Varying an antibody interface against CyaY

An acidic helix running into an acidic loop poses an awkward chemical problem: its carboxylates and exposed backbone are well served by water, and a binder must compensate for the water it displaces. The iron-sulfur cluster assembly protein CyaY presents such a site to an antibody Fv. Every structure and every effect on binding described here is computed, not measured.

The target sequence: MTDTEFQAVVDATLVQVEEYIESLVDTLDLDADSMRSGNVLTLDFEDKGKMILNSQVANHELWLAAKSGGFHYQYANGEWLETRSKTPFKTHFVELLRGQLGRDCPSF

The starting Fv: VH: QVQLVQSGAEVKKPGSSVKVSCKASGYTFTDYKIHWVRQAPGQGLEWIGVIRISRGKTAYNQKFKGRATITADKSTSTAYMELSSLRSEDTAVYYCARLNVILVENRVLVGVWGQGTLVTVSS VL: QIQLTQSPSSLSASVGDRVTITCSASSSVKNLYWYQQKPGKAPKAWIYKASNLQSGVPSRFSGSGSGTDYTLTISSLQPEDFATYYCQQLSRGLLTFGGGTKVEIK

Predicted starting complex, target first:
């Protein structure tokens, strides 16, 4: 994977997360702001705190900071996998989001 | 199983107010927003506004701002829409609706509608 | 606010005809939806994200478009397809509907 390919996959992933959060705000009883600056996406859930997605080009990793901790993902075979558990990012993100908000959330 | 059941038809005089109820069942009422939409005879759908149930936070179509009031009663799982200063052009079927969130394909759509409430405004 | 303009406002067609309905937005929209409404009934979700059929919608229906210009097509009109079709978008808590297109039997 080249740095250019990595950046394209990160960009696509951050767009998907923004769209997922927008759809939740539009339908569920929840308010959130999403703010993107380059490869950093900040999700601000007001009194429920923040989740921050970032990337590291040197390692080709996606990074997530959540209330429960920091997590790292590597892209392999068309998906992001959490580096320790091998949990797919979309599944793990929703699990972390449910813990962050203290409520159920639909699958990604 | 998700249902929105609305109050019955009403006949009103110009200058009066109407309050339409929308009772939700089959889901956790505070988990979703409720929208209100109307349809005048022979005309299209017109969005009135929306409420975030847990906080009572509302947003309105600019056309109805100042005349429409959307509220909710969490204890009865019921949303309300009140329209004041009624005119003959307010004659319409009024719907409440809850959006379905279907995120397997990252989409949102309006999926659950009440049966509609006819409000007739005539002198 | 975004305005949605549907065309035509009504049309008459025969069973078996190909029917095309357009929806134009005053500015670019990310997601456009289509609803079918029969007389005396609430609208039903029909097409989501411009081109995806809702469960139970016959394959003779299709949707296309992006940005400001969208279409709904019925490849071979059937008797049960006589209805009014609405386009709709949702942005920042605001719903916008098109004016509707009534499809009638010739």
């Amino acid at each position: 994977m080249t740095d250019t390919e990595f950046q394209a996959v990160v960009d696509a992933t951050l767009v998907q997360v923004e769209e997922y959060i927008e759809s939740l705000v539009d339908t569920l009883d929840l308010d959130a702001d999403s703010m993107r600056s380059g490869n950093v996406l900040t999700l601000d859930f007001e009194d429920k705190g923040k989740m921050i997605l970032n990337s590291q080009v040197a390692n080709h990793e996606l990074w997530l900071a959540a209330k429960s901790g920091g997590f790292h993902y590597q892209y392999a075979n068309g998906e992001w996998l959490e580096t320790r558990s091998k949990t797919p990012f979309k599944t793990h993100f929703v699990e972390l989001l449910r813990g962050q908000l203290g409520r159920d959330c639909p699958s990604f | 199983q998700v249902q929105l059941v609305q109050s019955g038809a009403e006949v009103k005089k110009p200058g009066s107010s109407v309050k339409v109820s929308c009772k939700a069942s089959g889901y956790t009422f505070t988990d979703y927003k409720i929208h209100w939409v109307r349809q005048a005879p022979g005309q299209g759908l017109e969005w009135i506004g929306v409420i975030r149930i847990s906080r009572g936070k509302t947003a309105y179509n600019q056309k109805f701002k100042g005349r429409a009031t959307i509220t909710a009663d969490k204890s009865t799982s019921t949303a309300y829409m009140e329209l004041s200063s009624l005119r003959s052009e307010d004659t319409a079927v009024y719907y409440c609706a809850r959006l379905n969130v279907i995120l397997v394909e990252n989409r949102v759509l309006v999926g659950v509608w009440g049966q509609g409430t006819l409000v007739t405004v005539s002198s | 606010q975004i305005q949605l303009t549907q065309s035509p406002s009504s049309l008459s067609a025969s069973v078996g005809d190909r029917v095309t309905i357009t929806c134009s937005a005053s500015s670019s929209v990310k997601n456009l939806y289509w609803y079918q409404q029969k007389p005396g009934k609430a609208p039903k979700a029909w097409i989501y994200k411009a081109s995806n059929l809702q469960s139970g919608v016959p394959s003779r229906f299709s949707g296309s478009g992006s940005g400001t210009d969208y279409t709904l097509t019925i490849s071979s009109l059937q008797p049960e397809d006589f209805a009014t079709y609405y386009c709709q978008q949702l942005s920042r808590g605001l719903l916008t509907f098109g004016g509707g297109t009534k499809v009638e039997i010739k």

Numbering is sequential along each chain, not by an antibody convention. Antibody residues are labelled heavy or light, and all others belong to CyaY. Each mutant is built on the working design, the best so far, and compared with it.

When heavy K33Q is introduced into the starting design, predicted binding holds steady. Heavy Lys33 hydrogen-bonds to the backbone of Val25 and Thr27, and glutamine also reaches that of Asp26 and Leu28. However, the pose shifts and heavy Arg52 loses its salt bridge to Asp29, perhaps cancelling the gain. The working design keeps lysine.

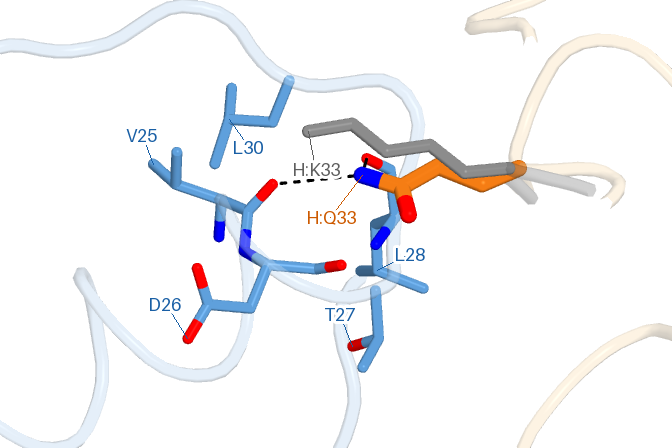
Heavy K33Q, with the old side chain in gray, the new in orange, and target Val25, Asp26, Thr27, Leu28 and Leu30 in blue. Dashes in these pictures mark polar contacts in a single prediction; a bond that most other predictions lack is treated as absent in the text.

Engineered into the working design, heavy Y32H + S54K loosens predicted binding. Heavy Tyr32 rests against Leu28, and heavy Ser54 hydrogen-bonds to Asp29 through both backbone and hydroxyl. The mutant cannot be placed reliably, and either replacement could be responsible.

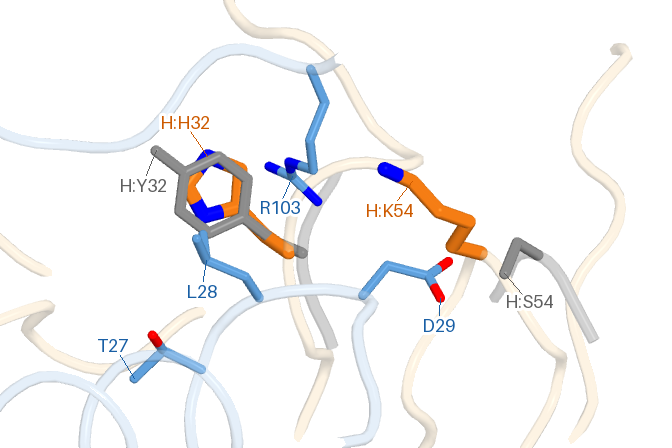
Heavy Y32H + S54K laid onto the earlier pose, with Thr27, Leu28, Asp29 and Arg103.

The heavy T30H mutant is predicted to engage CyaY about as strongly as the working design. Threonine and histidine both merely graze Asp29, suggesting a peripheral position. The replacement is not kept.

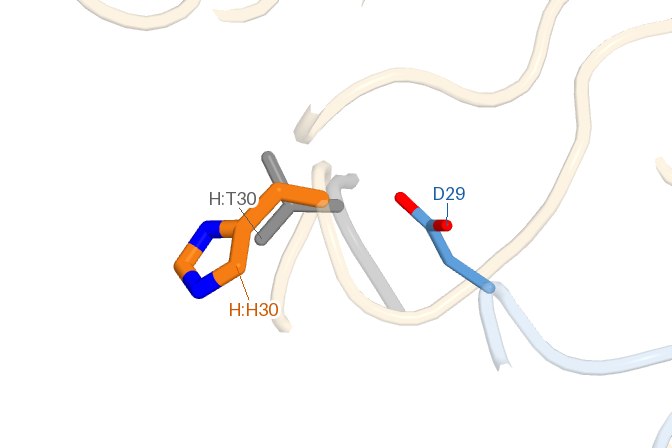
Heavy T30H beside Asp29.

The heavy K33S + I53P mutant is expected to bind about as strongly too. The pose shifts: heavy Ser33 bonds to Asp29 instead of Val25 and Thr27, and proline loses isoleucine's glancing contact with Asp29. A new backbone bond from heavy Ile102 to Thr27 may help compensate. Neither replacement is adopted here.

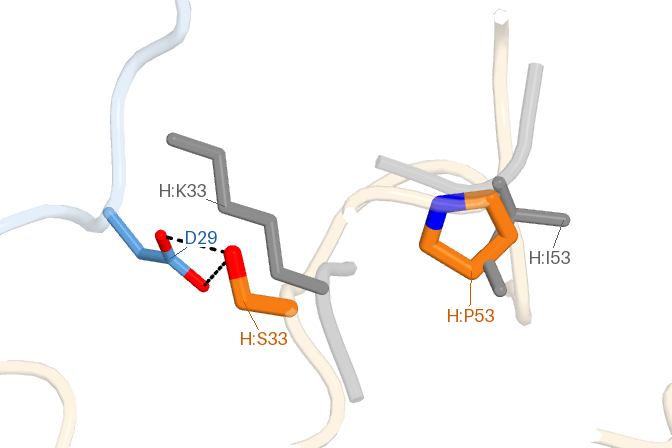
Heavy K33S + I53P with Asp29, the old binder laid onto the new pose.

Heavy D31S + K33S versus the working design: weaker, as modelled. Heavy Asp31 bonds backbone to backbone with Asp29, which serine could also do, whereas shortening heavy Lys33 plausibly forfeits its reach to Val25. Without a dependable structure, the cause stays open.

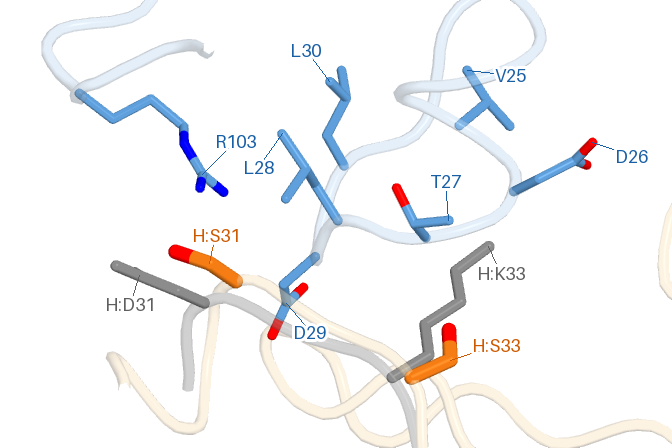
Heavy D31S + K33S laid onto the earlier pose, with Val25 through Leu30 and Arg103.

The prediction for heavy K33Q + light S91Y is affinity-enhancing. Glutamine again bonds along the backbone from Val25 to Leu28, and tyrosine brushes Asp26, where light Ser91 has no lasting contact. Since glutamine alone is neutral, tyrosine appears to matter, by itself or in partnership, though its faint contact hardly explains why. Both enter the working design.

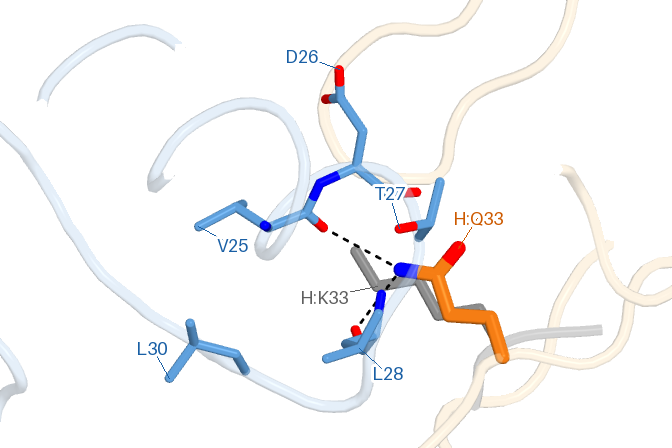
Heavy K33Q with Val25, Asp26, Thr27, Leu28 and Leu30.

When heavy Y32V + R52K is introduced, predicted binding declines sharply, and no trustworthy pose emerges. The pair removes both the ring lying on Leu28 and the arginine that bonds to the Val25 backbone and leans on Asp29. Lysine keeps the charge, so shape or hydrogen bonding presumably matters at one or both positions.

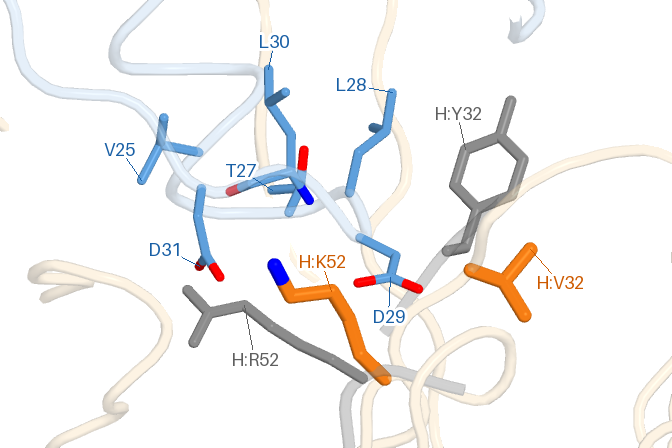
Heavy Y32V + R52K laid onto the earlier pose, with target Val25 and Thr27 through Asp31.

Built into the working design, heavy V104Y + light L90K greatly loosens computed binding. Heavy Val104 nestles among Gln16, Tyr20 and Phe108, while light Leu90 lies against Asp26. The larger side chains may crowd either spot, but the mutant's placement is too uncertain to tell.

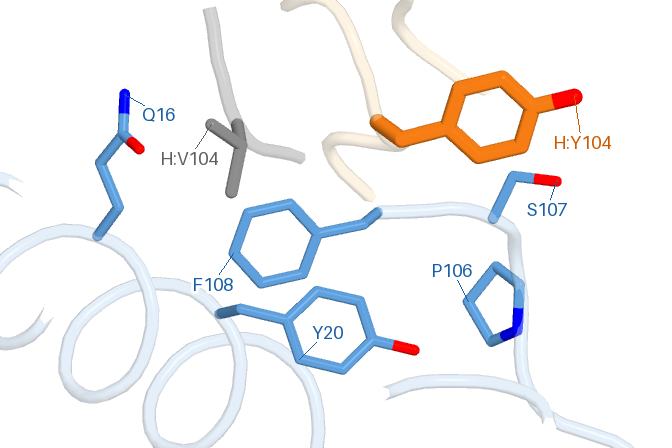
Heavy V104Y laid onto the earlier pose, with Gln16, Tyr20, Pro106, Ser107 and Phe108.

The heavy V101F + light K30H mutant is modelled to engage CyaY less strongly. Valine touches Thr27 and Leu28, whereas phenylalanine spreads over Ser23, Leu24, Thr27 and Pro106, and its loop neighbours lose contacts with Gln16, Tyr20 and Lys90. Histidine also gives up the salt bridge from light Lys30 to Glu22. Either loss could outweigh the added packing.

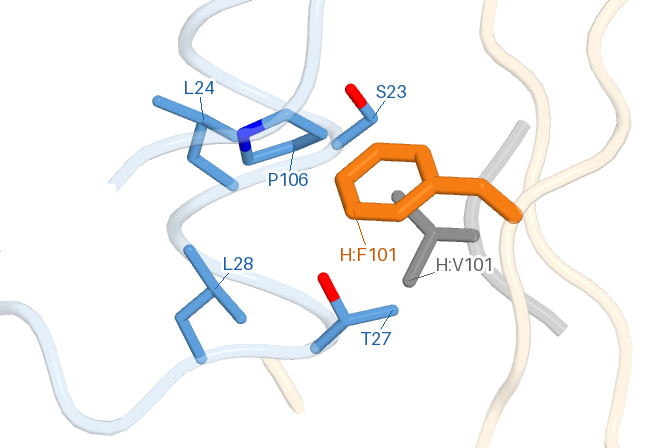
Heavy V101F with Ser23, Leu24, Thr27, Leu28 and Pro106.

The light R92V + G93R mutant is expected to bind far less strongly. Light Arg92 lies along Val25, bonds to the Ala32 backbone and pairs with target Asp33, and light Gly93 bonds backbone to backbone with Asp26. The new pose is unresolved, but an arginine moved one place along, at the cost of glycine, seems no substitute.

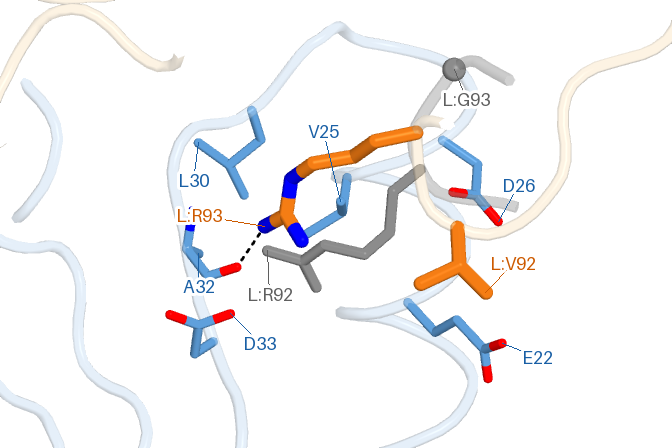
Light R92V + G93R with target Glu22, Val25, Asp26, Leu30, Ala32 and Asp33.

Light L90Y versus the working design: much weaker in the prediction. Leucine sits against Asp26, and with tyrosine the complex has no reliable arrangement. A likely reading is that the ring lacks room.

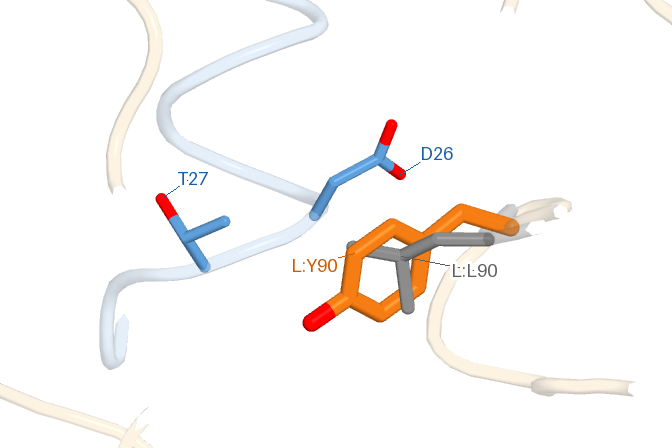
Light L90Y with Asp26 and Thr27.

Heavy L109E is computed to be affinity-enhancing. Leucine only skims Pro106, and glutamate makes no persistent target contact, so the contacts do not explain the gain. The replacement joins the working design.

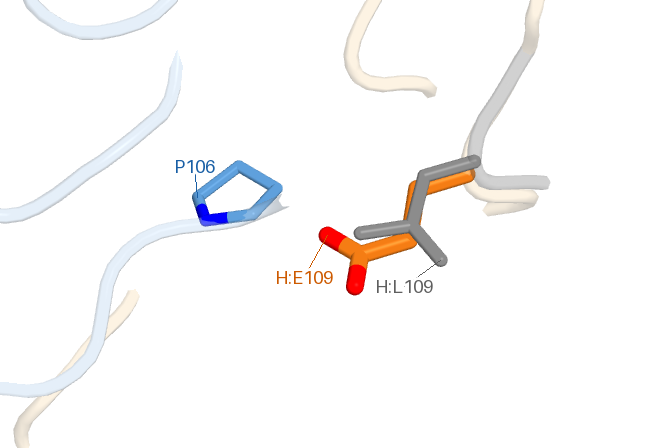
Heavy L109E with Pro106.

When heavy I53P + light L90V is introduced, predicted binding improves greatly. Proline trades isoleucine's backbone hydrogen bond to Asp29 for packing against that residue, valine keeps leucine's contact with Asp26, and heavy Leu99 settles onto Thr27. Proline may stiffen its loop and valine may ease crowding, but neither is tested alone. Both are carried forward.

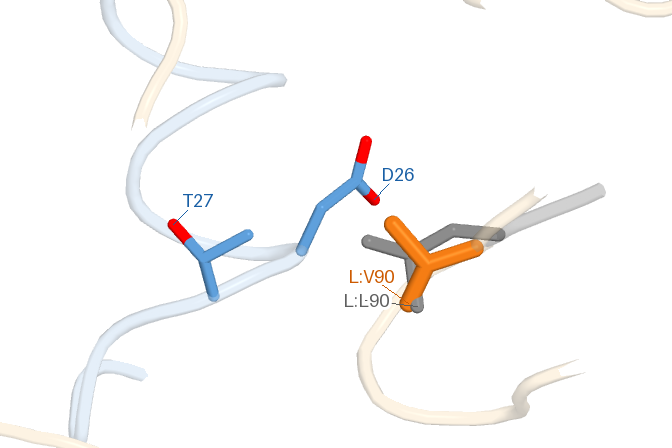
Light L90V with Asp26 and Thr27.

Engineered into this working design, heavy S54K + light R92Y severely loosens predicted binding, leaving the pose undetermined. The hydroxyl that bonds to Asp29 and the charge that pairs with target Asp33 vanish together. A new lysine apparently cannot make up for that, even on an acidic surface.

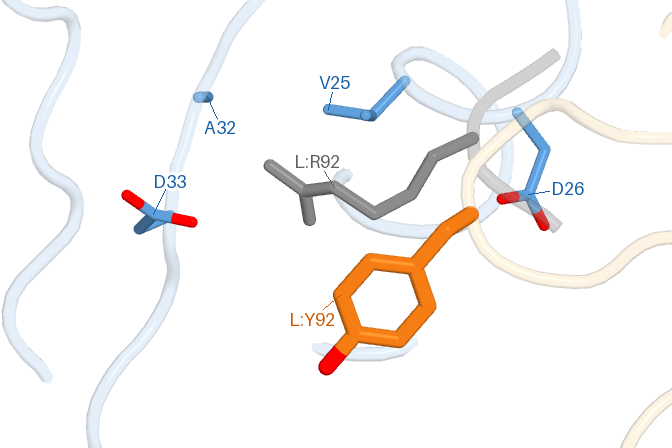
Light R92Y laid onto the earlier pose, with target Val25, Asp26, Ala32 and Asp33.

The heavy V101R mutant is predicted to engage CyaY far less strongly. Valine sits lightly among Ser23, Leu24, Thr27, Leu28 and Pro106. Arginine, in a different pose, bonds to the Leu28 backbone and presses against Asp29 and Arg103. Its bulk and repulsion from Arg103 are plausible causes.

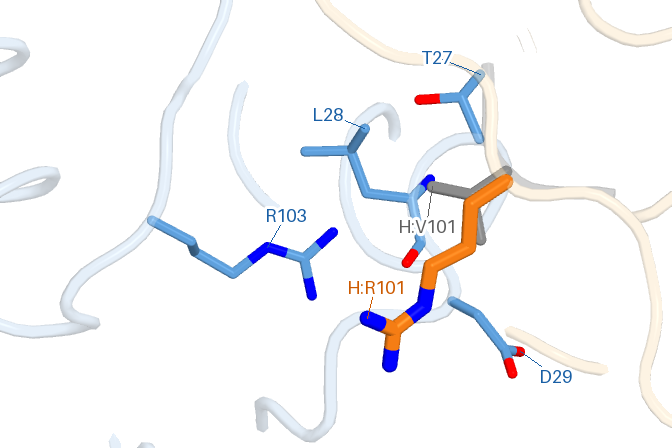
Heavy V101R with Thr27, Leu28, Asp29 and Arg103, the old binder laid onto the new pose.

The heavy Q33S mutant is expected to bind much less strongly. Serine bonds to Asp29 but abandons glutamine's network from Val25 to Leu28, probably because it is too short. Serine is tolerated in the earlier heavy K33S + I53P mutant, so its cost seems to depend on what it replaces and what surrounds it.

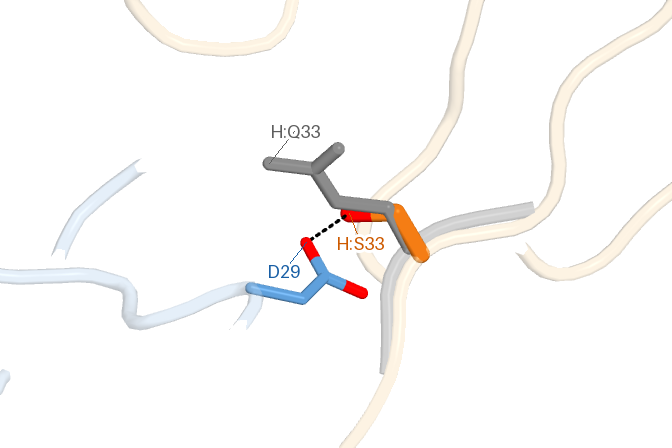
Heavy Q33S with Asp29, the old binder laid onto the new pose.

Heavy V104N + R107W versus the working design: far weaker, as computed. Asparagine exchanges valine's packing against Gln16, Tyr20 and Phe108 for a bond to the target's Ser107 backbone. Tryptophan lies over target Asp104, Cys105 and Pro106, losing arginine's bonds to the backbone of Ser107 and Phe108. Contacts with Ser23 and Thr27 also go, suggesting that the disturbance spreads.

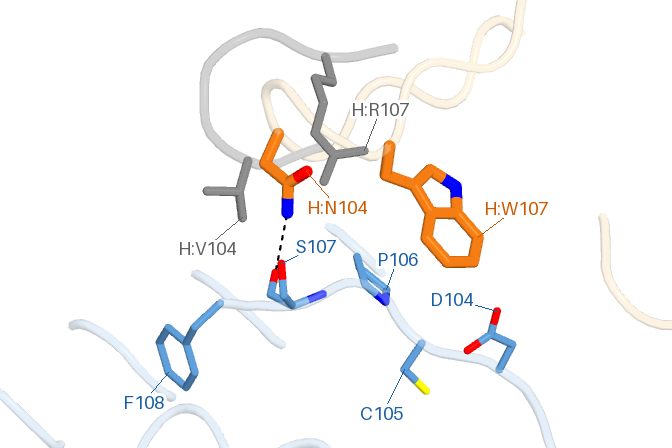
Heavy V104N + R107W with target Asp104 through Phe108, the old binder laid onto the new pose.

The prediction for heavy Y32H is affinity-neutral, and tyrosine stays. Histidine covers Leu28 as tyrosine does, so either ring seems to serve. This points to heavy S54K as the likelier liability in the earlier heavy Y32H + S54K pair, although the background differs.

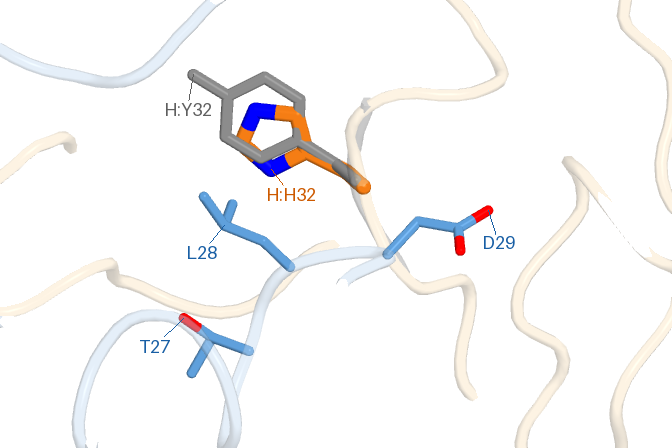
Heavy Y32H with Thr27, Leu28 and Asp29.

The best design overall carries heavy K33Q + I53P + L109E and light L90V + S91Y. It is predicted to bind far better than the start, with a confidently modelled interface.

Its sequence: VH: QVQLVQSGAEVKKPGSSVKVSCKASGYTFTDYQIHWVRQAPGQGLEWIGVIRPSRGKTAYNQKFKGRATITADKSTSTAYMELSSLRSEDTAVYYCARLNVILVENRVEVGVWGQGTLVTVSS VL: QIQLTQSPSSLSASVGDRVTITCSASSSVKNLYWYQQKPGKAPKAWIYKASNLQSGVPSRFSGSGSGTDYTLTISSLQPEDFATYYCQQVYRGLLTFGGGTKVEIK

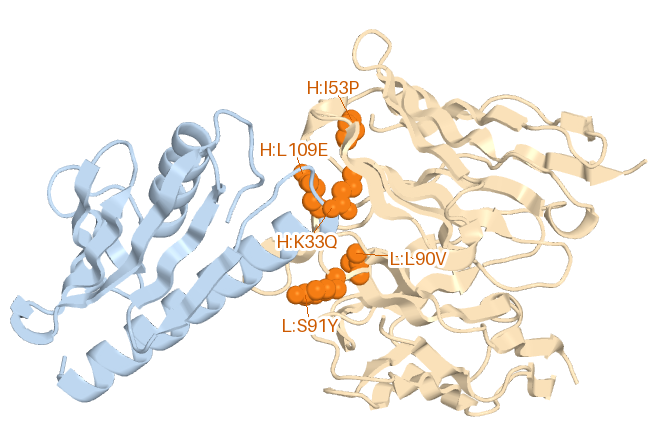
The whole final complex, with CyaY in pale blue, the Fv in pale orange and side chains that differ from the start as orange spheres.

The predictions favor a binder that satisfies the backbone where CyaY's helix turns into a loop. Heavy Gln33 does this from Val25 to Leu28, supported by a ring at heavy position 32 and the backbone of light Gly93. Around that centre, they favor well-placed partners for the target's acids: heavy Ser54 for Asp29, heavy Arg52 and heavy Lys57 for Asp31, heavy Arg55 for Asp47, light Lys30 for Glu22, light Lys49 for Glu19 and light Arg92 for Asp33. Heavy Arg107 holds the backbone at the target's C-terminus.

Compact nonpolar side chains complete the preferred interface: valine at light 90, heavy 101 and heavy 104, and proline at heavy 53. Light Tyr91 and heavy Glu109 accompany predicted gains despite little direct contact. The changes to avoid, on this computed evidence, are a bulky ring at light 90, arginine at heavy 101, shortening heavy Gln33 to serine, and combinations that surrender an established hydrogen bond or salt bridge merely to add bulk or move positive charge nearby.